# Mutating a minibinder against an HNH nuclease domain-containing protein

The target was an HNH nuclease domain-containing protein, or possibly one domain of it.

Target sequence: MNIFVTDPSPTVSAQSLPDKHIVKMPLESCQMLAIVCSEKWGHGYGKLHKKDGTAYFTDKGAFRNHPCTIWANESNINAWWLVAHAMALCQEYTHRYGKVHSCEKAVLEAGHIIPFTLERPKSFAFAGPDEFKYDTSIDIFTAYKYYIKSKPWVSSNYLRDPSRKPSWV

Starting binder sequence: SEEEKEKKIYKILYKAEKKVVKEKKKEGLDDEDVYDAADEAGLKLVGDLIDDEEFYAIILKVWAKIMESIEDGEDDDN

In silico complex, binder last:
């Protein structure tokens, strides 16, 4: 579970991710957004629905205490950044895989029910190793870049479109 | 049926994922590296049966169940 914020832009952060994350991360974003939109655990914006029309199950509140979910739940400003990021992930999935991600419907629905804002987040959550989290010499975008780079499989996981591989991987 | 196939895959993955999570946490891996190891193990078991998007959709359900067990104070390792 994560939001890999390597850039202030939700689109740039999405486009720089390895192929595995482009498949996986829209699903994780929708789980966090479902919690944020829920009445019990979030702001009560409404229910999100899967492609088949069934609602996301939120009664148990899975991942509600995850740092990225807490961050997304702090304000509609943070929630909107996550919607924009999740939409960019779905667009990148279509670019790399040639099909529509099953989460795209739910992301669009989240964009309709979460209160609109043009404001930008003042801060982001870091859900990674303490060595990067507590390093005061780097910002959060650099911390996430180092974290992604630390994974031995990442550098070879830009097979769908090698031009998406960023210089820092 | 597809529903029966998904339920069988879920059960296989839950057993395997729970074991991998327990082992990798004992080795001191951070949570995302634990997830990466669990994903790799799961793909080796069922990756030929479903596409990657379906796999990650099922895996997220498995992980939600494991997290619910931890947050409720339940321990399935009795």
């Amino acid at each position: 579970m994560n939001i890999f914020v390597t850039d202030p832009s939700p689109t740039v952060s999405a486009q720089s991710l390895p192929d595995k994350h482009i498949v996986k991360m829209p699903l994780e974003s929708c789980q966090m957004l479902a919690i944020v939109c829920s009445e019990k655990w979030g702001h009560g914006y409404g229910k999100l629905h899967k492609k088949d029309g069934t609602a996301y199950f939120t009664d148990k509140g899975a991942f509600r205490n995850h740092p990225c979910t807490i961050w997304a739940n702090e304000s509609n400003i943070n929630a909107w950044w996550l919607v924009a990021h999740a939409m960019a992930l779905c667009q990148e999935y279509t670019h790399r895989y040639g099909k529509v991600h099953s989460c795209e419907k739910a992301v669009l629905e989240a964009g309709h029910i979460i209160p609109f804002t043009l404001e930008r987040p003042k801060s982001f959550a870091f859900a990674g190793p303490d060595e990067f989290k507590y390093d005061t010499s780097i910002d959060i975008f650099t911390a996430y870049k180092y974290y992604i780079k630390s994974k031995p499989w990442v550098s070879s996981n830009y097979l769908r479109d090698p031009s998406r591989k960023p210089s820092w991987v | 049926s597809e529903e029966e196939k998904e339920k069988k895959i879920y059960k296989i993955l839950y057993k395997a994922e729970k074991k991998v999570v327990k082992e990798k946490k004992k080795e001191g891996l951070d949570d995302e590296d634990v997830y990466d190891a669990a994903d790799e193990a799961g793909l080796k078991l069922v990756g030929d049966l479903i596409d990657d998007e379906e796999f990650y959709a099922i895996i997220l359900k498995v992980w939600a169940k494991i997290m619910e067990s931890i947050e409720d104070g339940e321990d399935d390792d009795n």

All structures and changes in binding described here were predicted by computer, and none was measured in the lab.

## Candidate 1: D30H

The mutation D30H, in a binder loop, was expected to enhance affinity greatly over the starting design. D30 had formed a hydrogen bond with target Y147. The histidine instead bonded to the backbone of target G128 and lay against G128 and P129. Binder D33 took over at target Y147, gaining a hydrogen bond and close packing, and binder E32 no longer sat near the like charge of target E28.

Histidine offers a hydrogen-bond donor on a compact, flat ring, a combination that probably suited this target loop. The candidate became the incumbent, the best design so far, and D30H was carried forward.

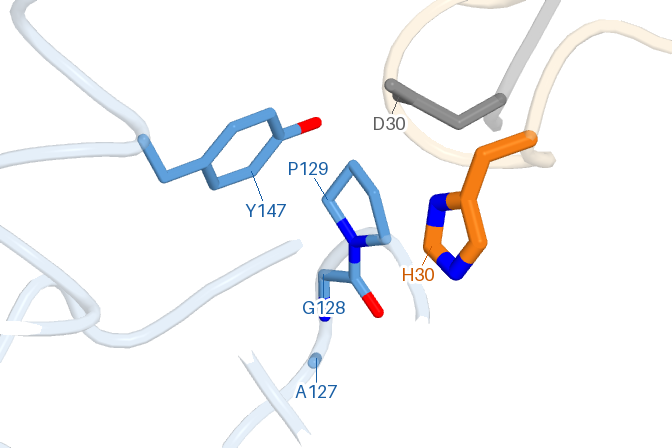
D30H is shown with the old side chain in gray, the new one in orange, and target A127, G128, P129 and Y147 in blue. Each close-up shows one of several predicted models, with close polar atoms joined by dashes; the description keeps to bonds found in a majority of the models.

## Candidate 2: D51A

Replacing the binder's loop residue D51 with alanine was predicted to reduce affinity sharply. D51 had formed a salt bridge with target K99 in the starting design but only grazed it in the incumbent. The mutant could not be placed reliably on the target, and the loss of so faint a contact did not explain so large an effect. D51 stayed.

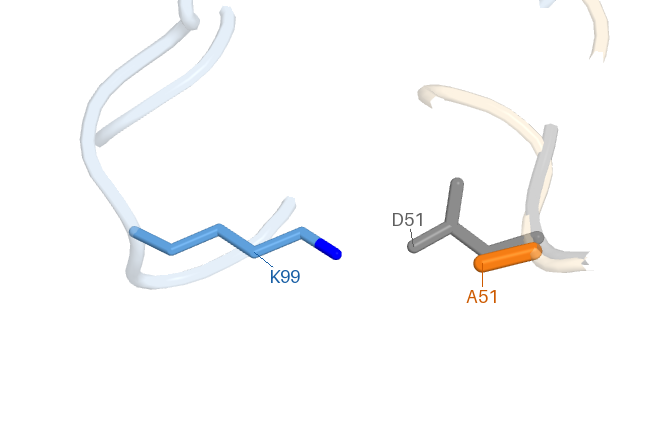
D51A is shown near target K99, with the variant superimposed on the earlier design's pose.

## Candidate 3: E53Y

A large reduction in affinity was expected from E53Y, in binder helix 3. The glutamate had made hydrogen bonds to target Y93 and to the side chain and backbone of S102, while resting against H101 and S102. Tyrosine preserved that packing and reached target L27, but made none of the hydrogen bonds. Binder W63 also lost contact with target K24.

A carboxylate can accept hydrogen bonds from several directions, and extra hydrophobic contact apparently could not replace them. The incumbent kept E53.

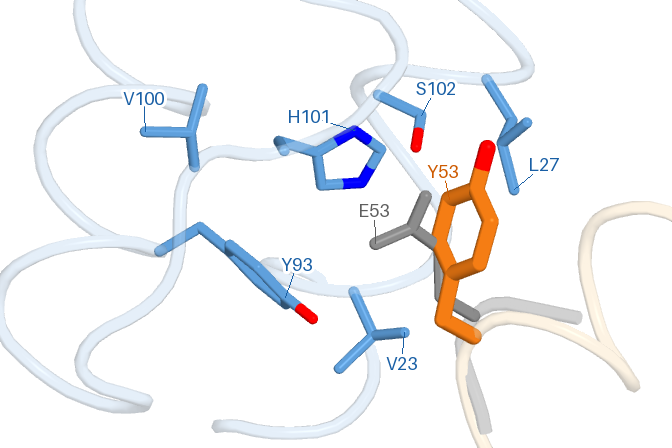
E53Y is shown among target V23, L27, Y93, V100, H101 and S102.

## Candidate 4: H30M

With methionine at the binder's loop position 30, predicted affinity fell far below the incumbent's. H30 had hydrogen-bonded to the backbone of target G128 and fitted against G128 and P129. No dependable binding arrangement emerged for the mutant, so its contacts could not be read. Methionine is flexible and has no side-chain donor, which may have made it a poor substitute. H30 was retained.

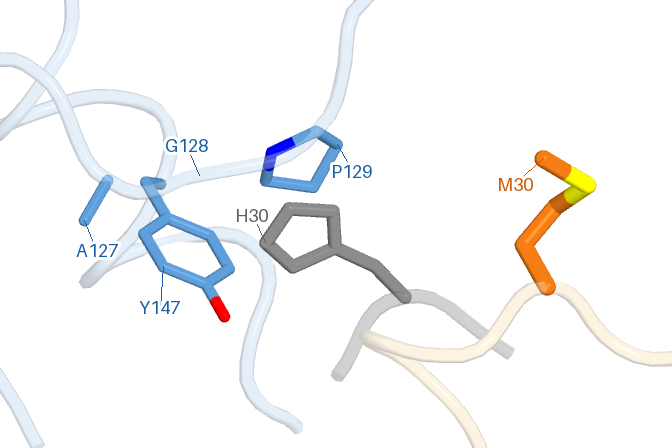
H30M is overlaid on the earlier design's pose, beside target A127, G128, P129 and Y147.

## Candidate 5: D39T

In binder helix 2, D39T was expected to reduce affinity. The aspartate had formed salt bridges with target K20 and K24 and leaned against K20, whereas threonine found no lasting contact. Binder E32 and D36 gained salt bridges to target K24, while binder W63 lost its packing there.

The neighboring acids seemed unable to compensate fully for a missing negative charge beside these lysines. The mutation was not kept.

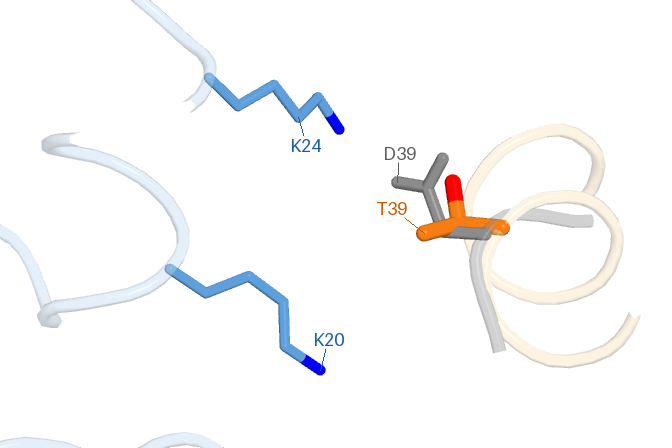
D39T is shown with target K20 and K24.

## Candidate 6: Y56D

Exchanging Y56 for aspartate in binder helix 3 greatly reduced the expected affinity. The tyrosine had stretched across K20, V23 and K24 on a target helix, but aspartate reached only V23, and the binder shifted. Binder E53 lost its hydrogen bond to target Y93 and its packing against H101. Binder E32 left target Y147 and came close to the like charge of E28.

New contacts, from binder Y35 to target K24 and from binder D36 to target W153, did not make up the difference. Lysines have long hydrocarbon stems as well as charged tips, and position 56 probably needed a broad surface to cover those stems. Y56 remained.

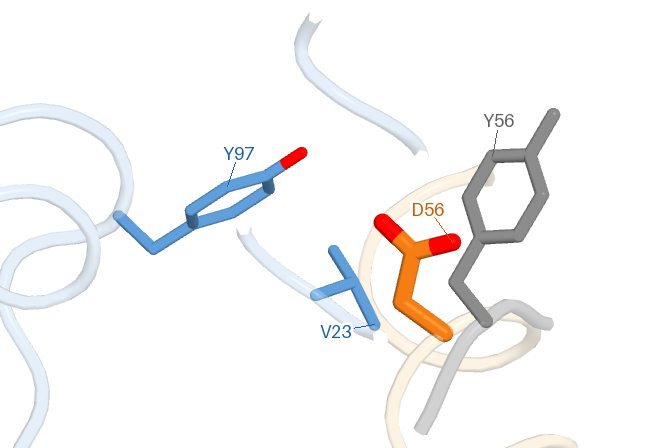
Y56D is shown near target V23 and Y97, with the old binder superimposed on the new pose.

## Candidate 7: E32Y

The mutation E32Y, in binder helix 2, was predicted to reduce affinity. E32 had hydrogen-bonded to target H66 and the backbone of M1, and had packed against M1 and Y147. Tyrosine gave up those bonds and settled against target A127, G128 and Y147. Meanwhile, binder H30 lost its hydrogen bond and packing with target G128, and binder D33 lost its bond to target Y147.

The bulky ring may therefore have displaced its neighbors as well as removing useful polar contacts. The incumbent was unchanged.

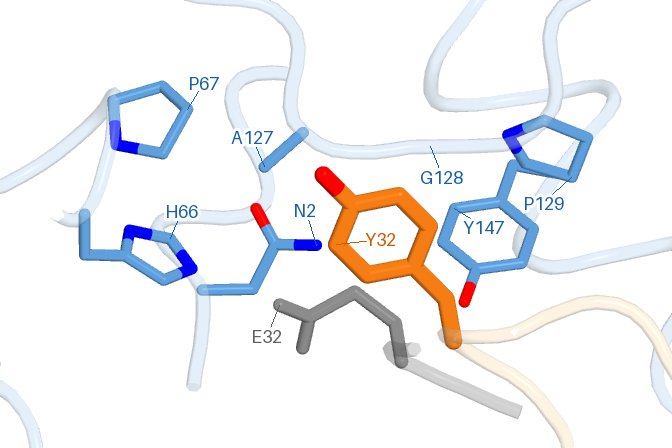
E32Y is shown with target N2, H66, P67, A127, G128, P129 and Y147.

## Candidate 8: W63L

Leucine in place of W63, in binder helix 3, was expected to enhance affinity. The tryptophan had rested against target K24, while leucine only brushed target F63. Packing was also lost between binder M67 and target F63, and between binder E68 and target K60.

These contacts did not explain the gain. One possibility was that a smaller, helix-favoring side chain let the surfaces fit together more easily. The candidate became the incumbent, carrying D30H and W63L.

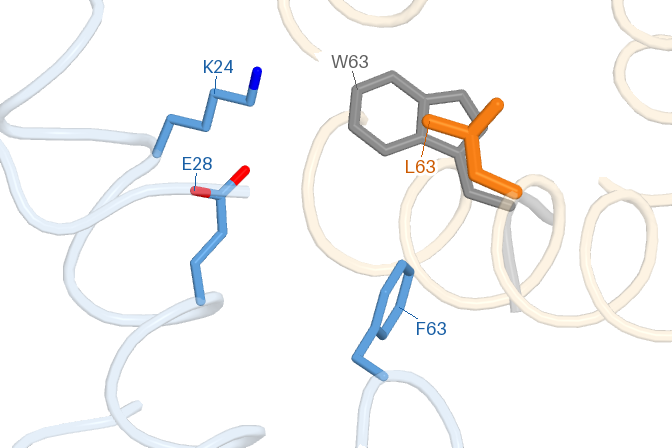
Binder mutation W63L is shown with target K24, E28 and F63.

## Candidate 9: D39E

Lengthening the acid at position 39 of binder helix 2, through D39E, left predicted affinity essentially unchanged. Glutamate kept the salt bridges to target K20 and K24, packed against K24 instead of K20, and approached the like charge of target E28. Binder Y35 gained packing against target M1.

Together with D39T, this suggested that charge mattered more here than exact length. With no clear advantage to the mutation, D39 stayed.

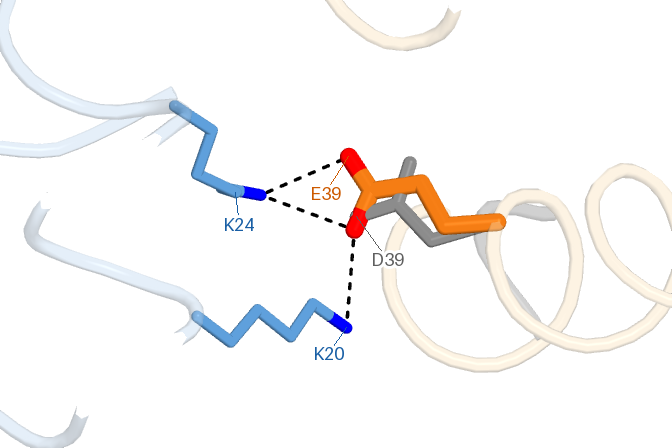
D39E is shown beside target K20 and K24.

## Candidate 10: D36L

D36L, also in binder helix 2, was expected to reduce affinity substantially. The aspartate's salt bridge with target K151 gave way to simple packing of leucine against that lysine. The changes spread along the helix: binder D33 stopped packing against target Y147, and binder D39 lost its packing and salt bridge with target K20.

Leucine can touch a lysine but cannot balance its charge, which likely made it a poor match for this basic patch. D36 was kept.

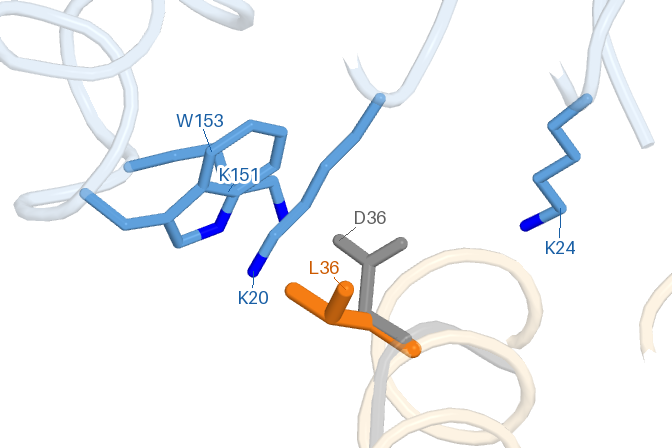
D36L is shown among target K20, K24, K151 and W153.

## Candidate 11: H30F

Placing phenylalanine at the binder's loop position 30 brought a steep reduction in predicted affinity. Where histidine had bonded to the backbone of target G128 and lain against G128 and P129, phenylalanine held no consistent contact. The binder moved, and its M67 regained contact with target F63.

A ring alone thus seemed insufficient. Aspartate, methionine and phenylalanine all lack histidine's side-chain donor, which pointed to the backbone hydrogen bond as the distinguishing feature. The incumbent kept H30.

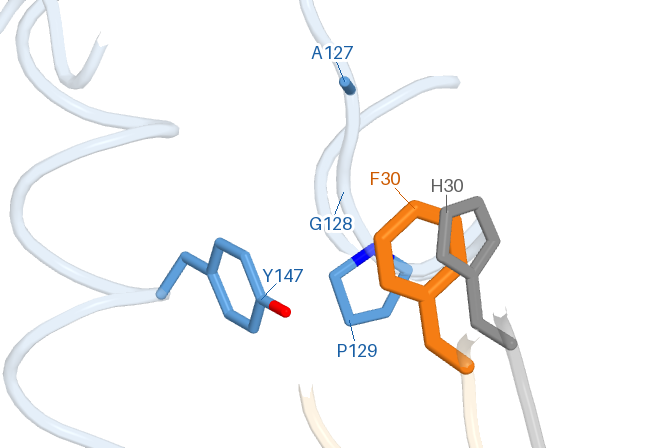
H30F is shown with target A127, G128, P129 and Y147.

## Candidate 12: L60E

Reduced affinity was expected for L60E, in binder helix 3. Leucine had nestled against target L27, E28 and F63. Glutamate touched Q31 and F63 instead, and binder A57 also lost contact with target L27. Binder D36 gained a hydrogen bond and packing with target W153, without offsetting the loss.

A carboxylate was probably ill suited to a largely hydrophobic patch bordered by the acidic target E28. L60 remained in place.

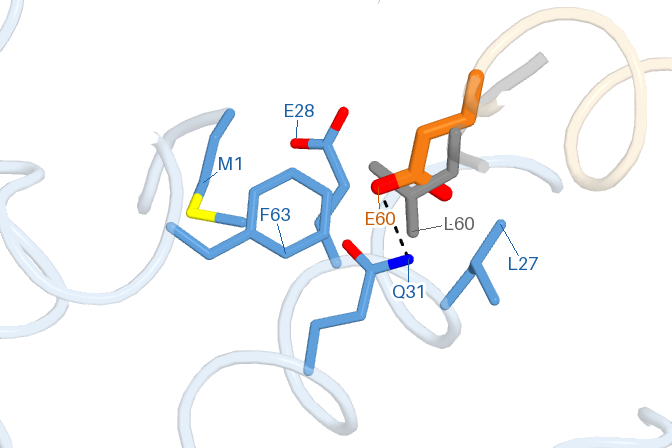
L60E is shown among target M1, L27, E28, Q31 and F63.

## Candidate 13: D39N

Converting D39 of binder helix 2 to asparagine was predicted to reduce affinity greatly. The salt bridges to target K20 and K24 disappeared, leaving only a glancing contact with K24. Binder Y56 also lost its packing against target K20, as did binder A57 against target L27.

Asparagine has nearly the shape of aspartate without the charge, so this comparison strengthened the case for an acid. Both neutral replacements fared worse, while glutamate was tolerated. D39 was again retained.

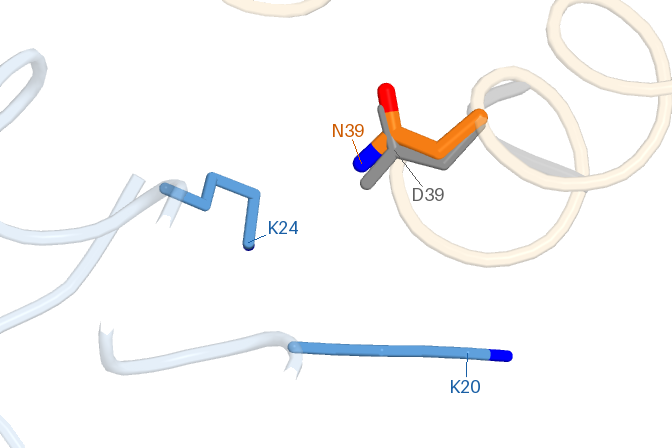
D39N is shown next to target K20 and K24.

## Candidate 14: E32I

Isoleucine at position 32 of binder helix 2 was expected to reduce affinity by a wide margin. It kept the glutamate's packing against target A127 and Y147, but lost contact with M1 and the hydrogen bond to H66. Binder H30 also came away from target G128 and P129, losing its backbone hydrogen bond.

Tyrosine had disturbed H30 too. The shared pattern suggested that the hydrogen bonds of E32 helped hold the adjacent binder loop against the target. The mutation was dropped.

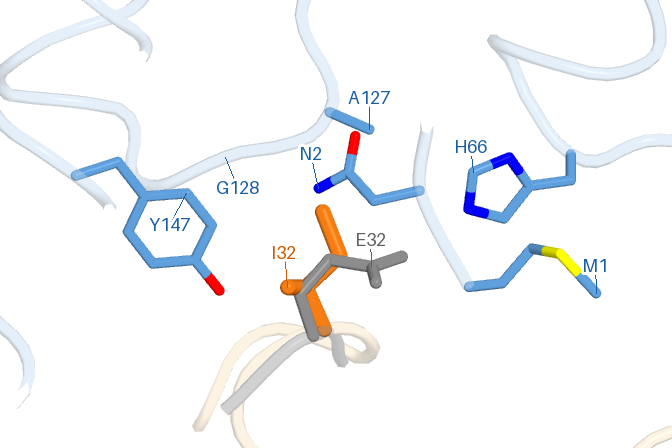
E32I is shown with target M1, N2, H66, A127, G128 and Y147.

## Candidate 15: Y35M

The mutation Y35M, in binder helix 2, was expected to enhance affinity. Tyrosine had only skimmed target M1 and F63, whereas methionine packed against M1. Binder E32 gained a salt bridge with target K151, although it also moved near the like charge of target E28.

A flexible, nonpolar side chain may have fitted target M1 better than a rigid ring did, and the new salt bridge may also have contributed. The candidate became the incumbent.

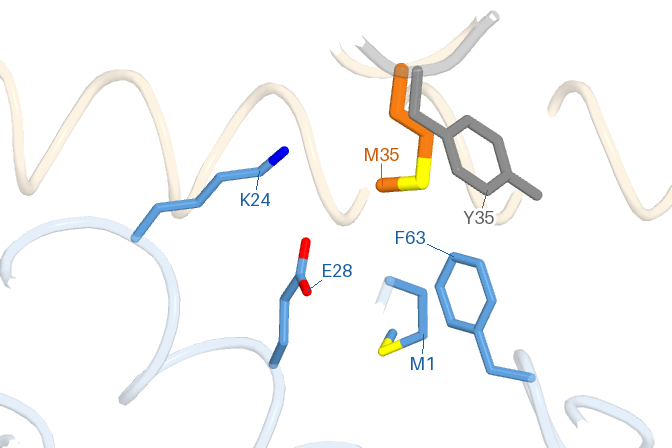
Y35M is shown with target M1, K24, E28 and F63.

## The final design

The best design of the series combined D30H, Y35M and W63L. Its interface was modelled with confidence, and its predicted affinity was far above that of the starting binder.

Final binder sequence: SEEEKEKKIYKILYKAEKKVVKEKKKEGLHDEDVMDAADEAGLKLVGDLIDDEEFYAIILKVLAKIMESIEDGEDDDN

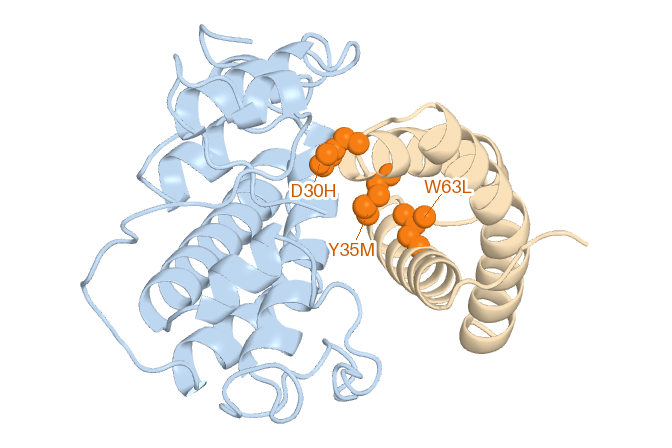
The whole final complex is shown with the target in pale blue, the binder in pale orange, and the side chains that differ from the start as orange spheres.

## What the predictions favored against this target

In the binder's loop, the predictions favored histidine at position 30, which could both lie against target A127, G128 and P129 and bond to the G128 backbone. Along helix 2, they favored acids facing the target's lysines. Binder E32, D33 and D36 paired with target K151, binder D36 and D39 with target K20, and binder D39 with target K24. Either acid served at position 39. Binder E32 also bonded to the backbone of target M1, and binder D33 to target Y147.

On binder helix 3, the favored residues were glutamate at 53 for hydrogen bonds with target Y93 and S102, a broad ring at 56 to cover target K20, V23 and K24, and a hydrophobic side chain at 60 against target L27 and F63. At binder positions 35 and 63, methionine and leucine, respectively, were preferred to large aromatic rings.

The predictions argued against removing the acids at binder positions 32, 36, 39 and 53, introducing acids at 56 or 60, and putting a purely hydrophobic residue at 30. They also favored keeping binder D51, although its contacts did not reveal why.